Client: What surface of the target does the binder cover?

Consultant: A mostly helical patch, with adjoining loops, on a polymerase nucleotidyl transferase domain-containing protein from Eubacteriales. It mixes hydrophobic and charged side chains.

Client: Here is the target, possibly a single domain: MPQTSNRVNEIVRQYLSALSQNGVPIQAAYLFGSQAKGTAGPYSDIDLIVISKAFKDMPQWRRWEILGDALAEVMEPIEVRGYTPEEIDQAQKQRAGFLYEILSGPETVEYRL

The starting antibody Fv, with each chain numbered sequentially, is: VH: QVQLQESGAEVMKPGASVKISCKATGYTLNYRAFEWMKQRPGGGLEYIGEIFPELGIIYYNEKFKGKATFTADTSSNTAYMQLSSLTSEDSAVYYCARTERGETYWGQGTTLTVSS VL: DIELTQSPATLSVTPGDSVSLSCRASQSVEGFLHWYQQKSHEPPRLLIKYASRLASGIPSRFSGSGSGTDFTLSINSVETEDFGMYFCGQKLGYPITFGGGTKLEIK

Computed backbone of the complex, before any changes:
């Protein structure tokens, strides 16, 4: 049963579309935090992880710039983080740490493109 | 909606040092780099490097290591670039830039002239 | 460093002509290629971001295409205000690099 509102899903897809229009290939995205759990208040941020092979060998501050540029197309506050597929695979194999806890969370919502 | 104001033109002697400032105003975001570029007369743009003031992260293009030094003051949203051991090769226009919300904002440029 | 080669170096045209400018990268920059316009005694300004997206306030006669290593900036029906320098720049690899520029001048 989705705990995420139709509005939040629409905003996430609009953001991912904007990011893709900038030529960023998206392998997957994950919604987490209060929006995924259904505990969000009216001012809660949207917490999102984006998986892209384009981030390979890219420092975090360049990833933030790219991800932030796509926010110009969305009116809602999104807290977005970017990872490579390899970083996701490594986190899952290690079965520990912040990223693993998000990915294994039962309320985490996955978006495939 | 973001403006970058650079310090004024400088005329310097060889061997001296100069410090160029770049102040960002308007509706700025946190965690964005100040980027620095050099442009010689009739030439293209060269990337010198960048600083993320809030994180203390600095990247120098290897070509400019030892020549350029970046600092910043987060409370005034101002970045600084010091150029040391000046030679005539350093005569150029120097730009700072920031990319925010998919737009790149450029300072007006600081003309540096190094002459004996 | 990723080298960007722009061609031609100079392009002489009459207002109303349509033109294309080339930027070629020494290795793939994917879609992380941006175009800048610079008029005399002015700072550069962002024209095209991410190969094909118009920056804010840029007229629709400008367009960009390409990915990987080959990129094109097109100007449909050049206006007198369009004369000046055009640079491509990549932000995938470090250091960030720029092409040598194409001068668009009146014939």
């Amino acid at each position: 049963m989705p705990q995420t509102s139709n509005r939040v899903n629409e905003i996430v897809r609009q953001y991912l579309s904007a990011l893709s229009q900038n030529g960023v290939p998206i392998q997957a995205a994950y919604l987490f935090g209060s929006q995924a759990k259904g505990t969000a208040g009216p001012y809660s941020d949207i917490d999102l992880i984006v998986i892209s092979k384009a981030f390979k060998d890219m420092p975090q501050w360049r990833r933030w710039e790219i991800l932030g540029d796509a926010l110009a197309e969305v009116m809602e506050p999104i807290e977005v983080r970017g990872y490579t597929p390899e970083e996701i695979d490594q986190a899952q194999k290690q079965r520990a740490g912040f990223l693993y806890e998000i990915l294994s969370g039962p309320e985490t919502v996955e978006y495939r493109l | 909606q973001v403006q970058l104001q650079e310090s004024g033109a400088e005329v310097m002697k060889p061997g001296a040092s100069v410090k160029i400032s770049c102040k960002a105003t308007g509706y700025t975001l946190n965690y964005r780099a100040f980027e620095w570029m050099k442009q010689r007369p009739g030439g293209g743009l060269e990337y010198i490097g960048e600083i993320f003031p809030e994180l203390g992260i600095i990247y120098y293009n290897e070509k400019f290591k030892g020549k350029a030094t970046f600092t910043a003051d987060t409370s005034s949203n101002t970045a600084y670039m010091q150029l040391s051991s000046l030679t005539s090769e350093d005569s150029a226009v120097y730009y700072c830039a920031r990319t925010e919300r998919g737009e790149t904002y450029w300072g007006q440029g600081t003309t540096l002239t190094v002459s004996s | 460093d990723i080298e960007l080669t722009q061609s031609p170096a100079t392009l002489s045209v009459t207002p109303g002509d349509s033109v294309s400018l080339s930027c070629r990268a020494s290795q793939s920059v994917e879609g992380f290629l941006h175009w800048y316009q610079q008029k005399s005694h002015e700072p550069p300004r962002l024209l095209i971001k991410y190969a094909s997206r118009l920056a804010s306030g840029i007229p629709s006669r400008f367009s960009g295409s390409g990915s990987g290593t080959d990129f094109t900036l097109s100007i449909n029906s050049v206006e007198t205000e369009d004369f000046g320098m055009y640079f491509c720049g990549q932000k995938l690899g470090y250091p960030i690099t720029f092409g040598g520029g194409t001068k668009l001048e009146i014939k």

Consultant: Every structure, gain, loss and tie we discuss is a computational estimate, not a measurement. Each round is compared with the reference, the best design so far.

Client: With heavy Arg101Ala, heavy Gly102Asn and light Tyr50Glu, is it a better binder?

Consultant: No, it is predicted to be far poorer. In the reference, heavy Arg101 grazes the target, while heavy Gly102's backbone and light Tyr50 hydrogen-bond to target Asp69. The variant has no reliable pose. Glutamate beside that aspartate may be repelled, but the three substitutions cannot be separated.

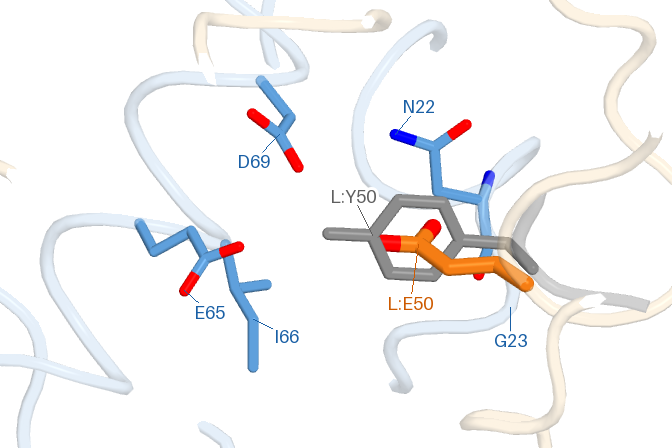
Light Tyr50Glu, overlaid on the earlier pose, near target Asn22 and Asp69, with the old side chain gray, the new orange and target residues blue. Only one of the repeated predictions is pictured each time, with dashes for its possible hydrogen bonds; only those that persist from model to model count as bonds in the text.

Client: I need to at least match the reference. Do heavy Phe52Met, heavy Arg101His and light Lys91Glu clear that bar?

Consultant: No, the prediction falls far short, with no dependable placement. Heavy Phe52 ordinarily rests on target Trp61, and light Lys91 forms a salt bridge with target Glu65. Reversing that charge could hurt, though either heavy substitution might too.

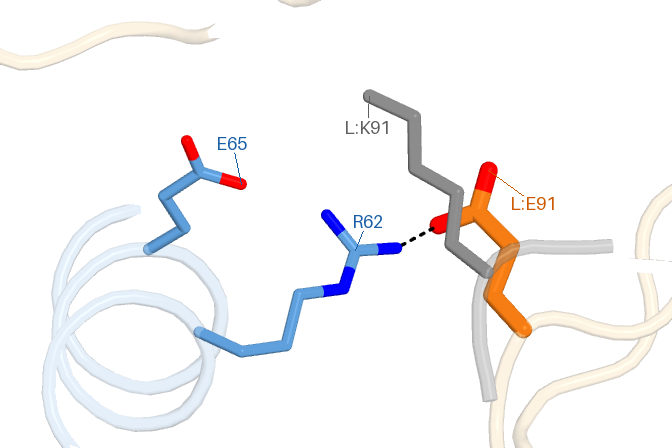
Light Lys91Glu beside target Arg62 and Glu65.

Client: If the reference acquires heavy Gly102Ala, light Gly31Tyr and light Lys91Pro, which way does binding move?

Consultant: Sharply downward, the prediction says, and the pose becomes uncertain. Proline cannot pair with target Glu65, and replacing the glycines could crowd target Asp69 and Asn22. Any of these might be responsible.

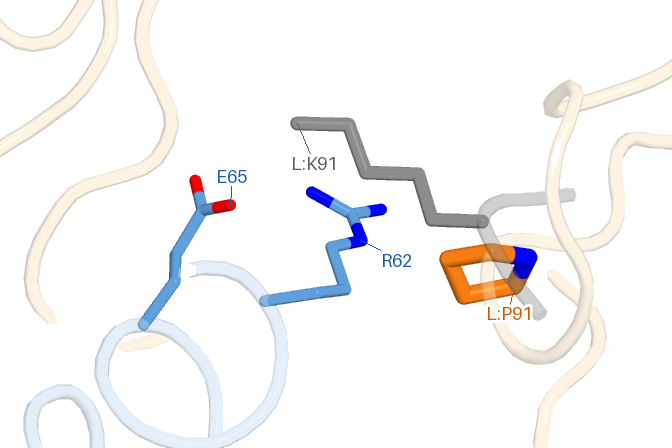
Light Lys91Pro beside target Arg62 and Glu65.

Client: Do heavy Arg32Ser, heavy Ile57Trp and light Arg53Leu make a better binder?

Consultant: No, a much poorer one is predicted, without a trustworthy pose. Leucine cannot reproduce light Arg53's hydrogen bond to target Asn22 or salt bridge with Glu73. Heavy Ile57 already lies against target Trp61, where extra bulk might not fit. This round isolates no cause.

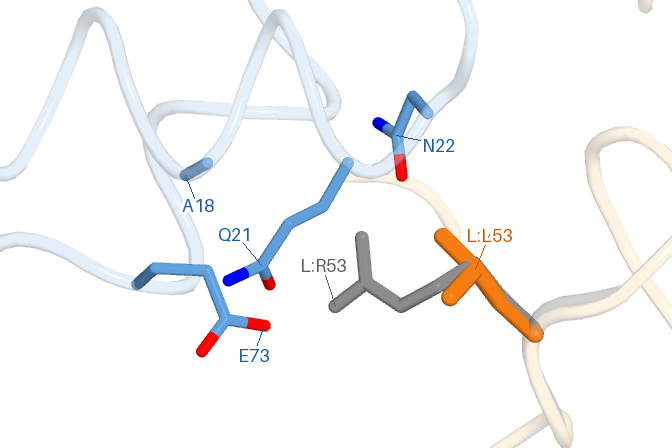
Light Arg53Leu, overlaid on the earlier pose, near target Gln21, Asn22 and Glu73.

Client: Does light Phe32Gln meet the bar?

Consultant: Yes, it roughly matches in the prediction, so the reference stays. Phenylalanine covers target Val24, Ala54 and Ile66; glutamine instead hydrogen-bonds to the backbone of Asn22 and Gly23 and touches Met58. Elsewhere, heavy Arg32 gains a salt bridge with target Asp69, while light Lys91 loses its bridge to Glu65. The gains and losses seem to cancel.

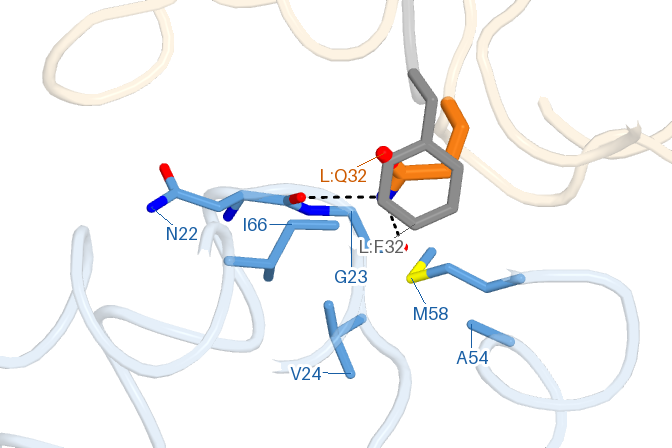
Light Phe32Gln among target Asn22, Gly23, Val24, Ala54, Met58 and Ile66.

Client: Where does heavy Arg32Ser alone take binding?

Consultant: Steeply downward in the model, with no convincing pose. This CDR-H1 arginine only brushes target Trp64 and Gly68, so its contacts do not explain the loss. Perhaps it supports the loop or complements the nearby acidic residues. It could by itself account for the previous round containing it.

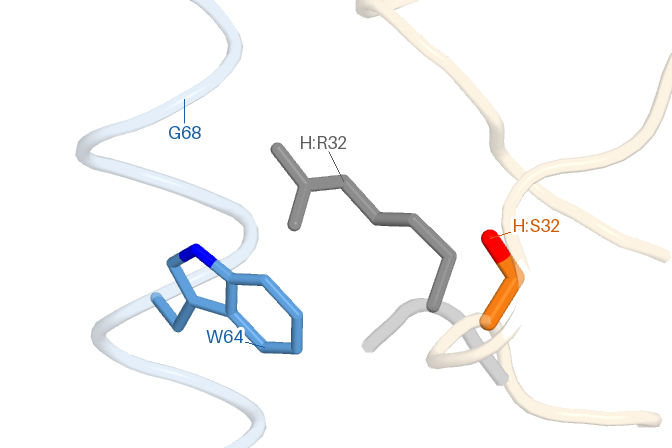
Heavy Arg32Ser near target Trp64 and Gly68.

Client: Is the heavy Phe52Trp version a better binder?

Consultant: Yes, it is predicted to be better, and it becomes the reference. Both rings sit against target Trp61, and the larger indole plausibly buries more of it. The gain comes despite losing hydrogen bonds from heavy Glu50 to target Trp61 and heavy Thr99 to target Glu65.

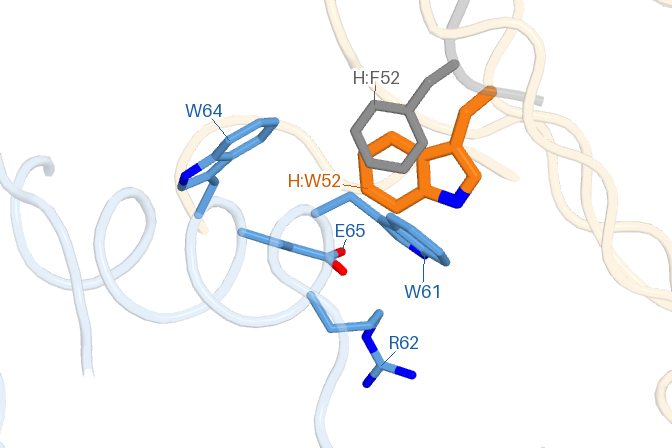
Heavy Phe52Trp with target Trp61, Arg62, Trp64 and Glu65.

Client: Does adding heavy Tyr59Val clear the bar?

Consultant: Yes, it is predicted to surpass the reference, and is carried forward. This CDR-H2 tyrosine has no lasting target contact, whereas valine just reaches target Trp61. A compact hydrophobic group may fit better there, though so light a touch explains little.

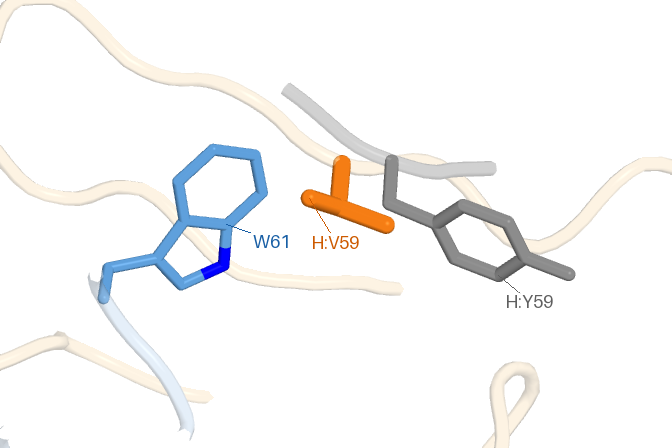
Heavy Tyr59Val near target Trp61.

Client: Which way does light Gly93Tyr move binding?

Consultant: Far downward, by the prediction. Neither residue makes steady contact with the target, but light Lys91 loses its salt bridge with target Glu65. CDR-L3 may need glycine's small size or backbone freedom to hold its shape.

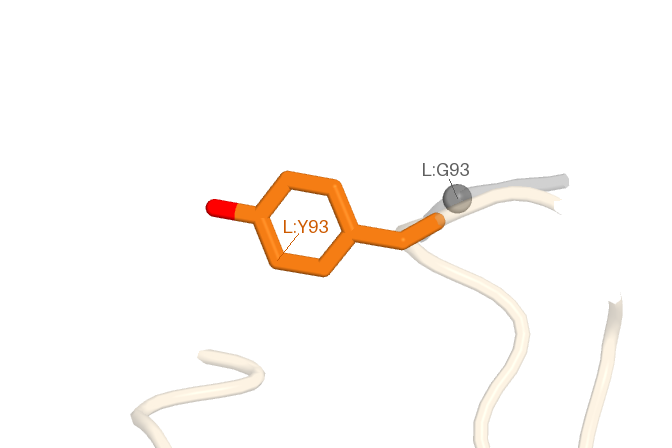
Light Gly93Tyr, with no target residue close enough to draw.

Client: Does heavy Leu55Val give a better binder?

Consultant: No, the two are predicted to be on par, so leucine stays. Both lean on target Trp64, suggesting that a shorter hydrophobic side chain suffices.

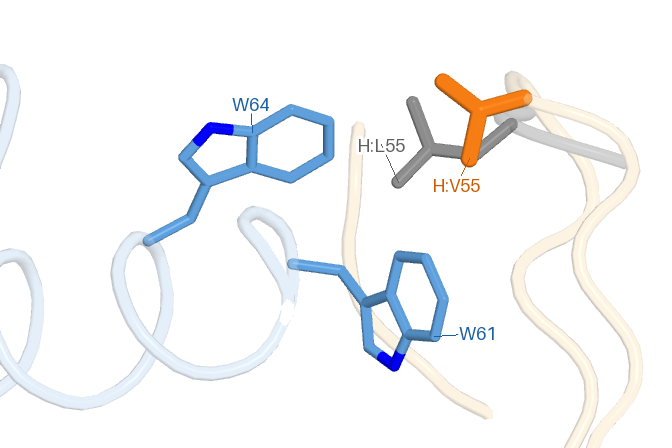
Heavy Leu55Val near target Trp61 and Trp64.

Client: Is light Leu92Ile at least as good as the reference?

Consultant: Yes, it is expected to match, though it is not adopted. Both isomers only skim target Met58 and Arg62, so moving the branch probably changes little.

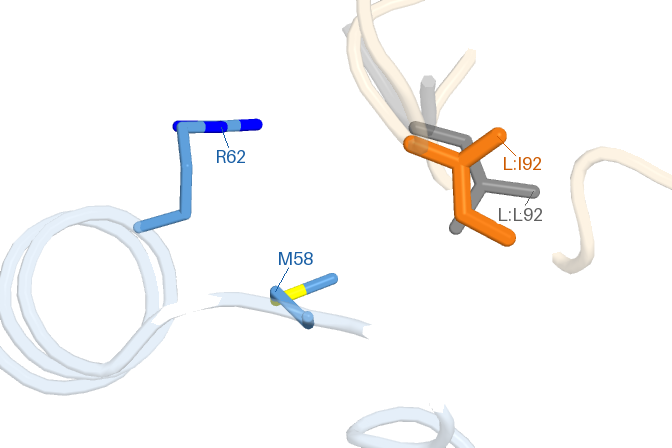
Light Leu92Ile near target Met58 and Arg62.

Client: And which direction for light Ser52Ala?

Consultant: Probably nowhere; predicted binding stays flat, and serine remains. Alanine gives up a faint contact with target Gln21, so this CDR-L2 hydroxyl appears dispensable.

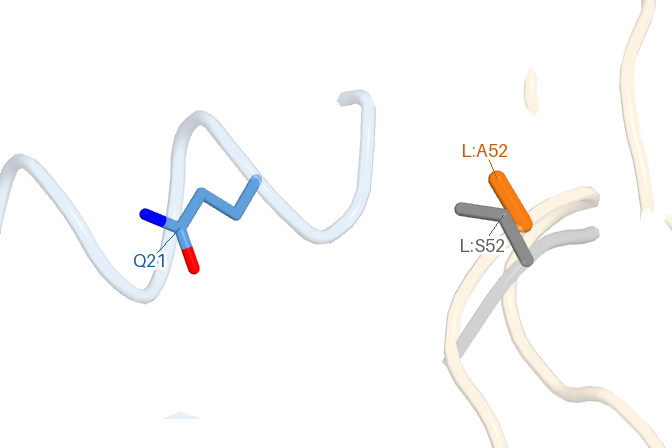
Light Ser52Ala near target Gln21.

Client: Does light Lys91His make a better binder?

Consultant: No, it is predicted to be far poorer. Histidine keeps the backbone hydrogen bond to target Arg62 and avoids lysine's like charge beside it, but loses the salt bridge with Glu65. Being shorter and mostly neutral, it probably cannot serve that acid. The bridge may not be everything, since light Phe32Gln loses it too, amid compensating contacts.

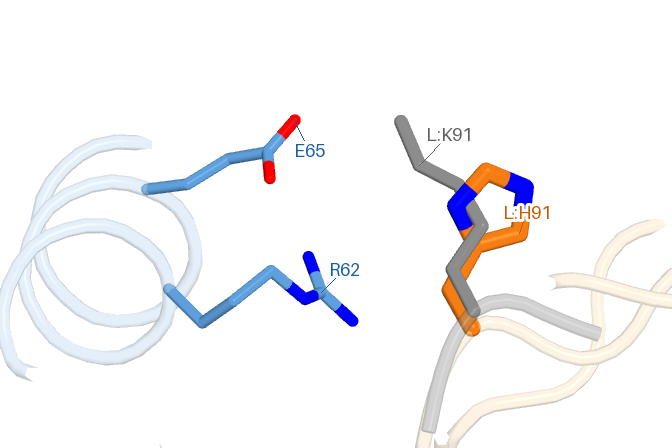
Light Lys91His beside target Arg62 and Glu65.

Client: Do heavy Arg101Tyr, light Glu30Trp and light Pro95Thr clear the bar?

Consultant: Yes, together they surpass it in the prediction and form the new reference. Where heavy Arg101 grazes target Asp69 and Ala72, tyrosine settles against Leu71 and Ala72. Light Trp30 extends glutamate's contact with target Ala54 to Pro25 and Lys53. Light residue 95 stays off the target.

CDR-L3 contacts also shift: light Leu92 now presses on target Met58, the backbone hydrogen bond to target Arg62 passes from light Lys91 to Gly93, and light Tyr94 loses its hydrogen bond to target Trp61. Heavy Glu50 regains a salt bridge with target Arg62. Broader aromatic coverage is a plausible explanation, but no single substitution can take the credit.

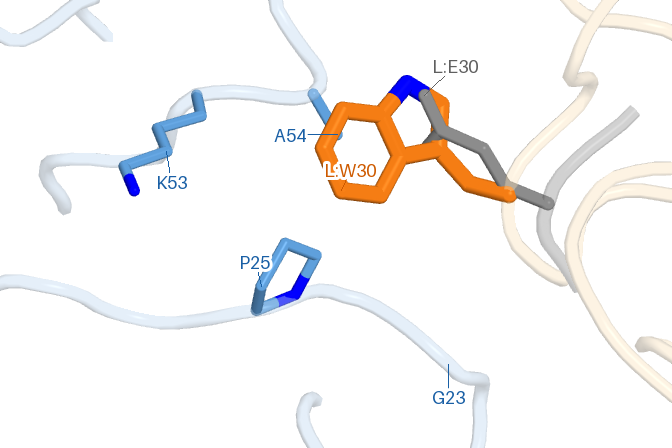
Light Glu30Trp with target Gly23, Pro25, Lys53 and Ala54.

Client: If the reference acquires heavy Tyr101Arg, light Trp30Glu and light Gly93Asp, where does binding go?

Consultant: A long way downward, the model says. Heavy Arg101 keeps only target Ala72, light Glu30 keeps only target Ala54, and light Leu92 leaves target Met58. Light Asp93 preserves the backbone hydrogen bond to target Arg62. Losing the rings may matter, but so may replacing a glycine that is also sensitive to tyrosine.

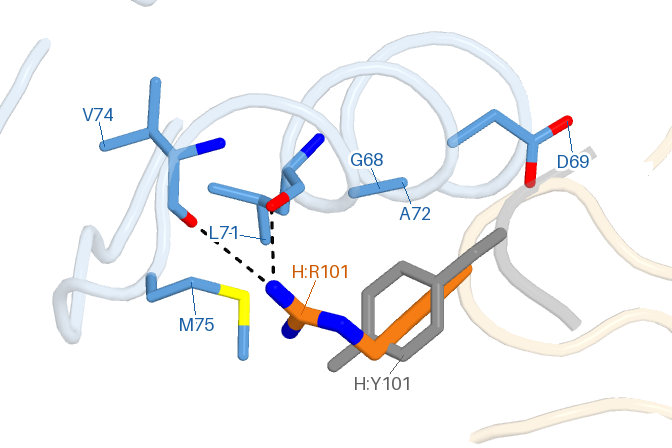
Heavy Tyr101Arg near target Gly68, Asp69, Leu71 and Ala72.

Client: Which design comes out best overall?

Consultant: The one with heavy Phe52Trp, Tyr59Val and Arg101Tyr plus light Glu30Trp and Pro95Thr. It is predicted to bind far better than the start, with a confidently modelled interface: VH: QVQLQESGAEVMKPGASVKISCKATGYTLNYRAFEWMKQRPGGGLEYIGEIWPELGIIVYNEKFKGKATFTADTSSNTAYMQLSSLTSEDSAVYYCARTEYGETYWGQGTTLTVSS VL: DIELTQSPATLSVTPGDSVSLSCRASQSVWGFLHWYQQKSHEPPRLLIKYASRLASGIPSRFSGSGSGTDFTLSINSVETEDFGMYFCGQKLGYTITFGGGTKLEIK

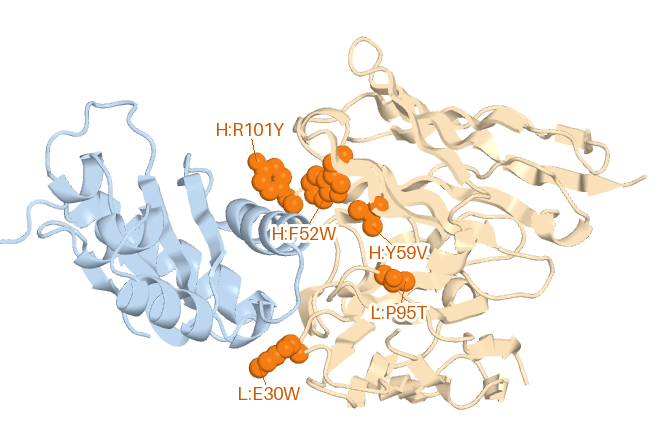
The final complex, with the target pale blue, the binder pale orange and side chains that differ from the start as orange spheres.

Client: What does this target want from a binder?

Consultant: The predictions favor hydrophobic cover for target Trp61: tryptophan at heavy 52 and valine at heavy 59, alongside heavy Ile57 and light Tyr94. Leucine or valine at heavy 55 serves target Trp64. Aromatics at heavy 101 and light 30 are favored as part of a group, covering target Leu71 and Ala72 on one side and Pro25, Lys53 and Ala54 on the other. Light 32 accepts phenylalanine or glutamine.

They also favor complementary charges, with light Lys91 facing target Glu65. The best design keeps light Arg53 against target Glu73, heavy Glu50 against target Arg62, and light Tyr50 and heavy Gly102 bonded to target Asp69, though none of those four is tested alone. Avoid histidine at light 91, serine in place of heavy Arg32, and bulk at light Gly93. Those last two positions show that a residue with little direct contact can still matter greatly to predicted binding.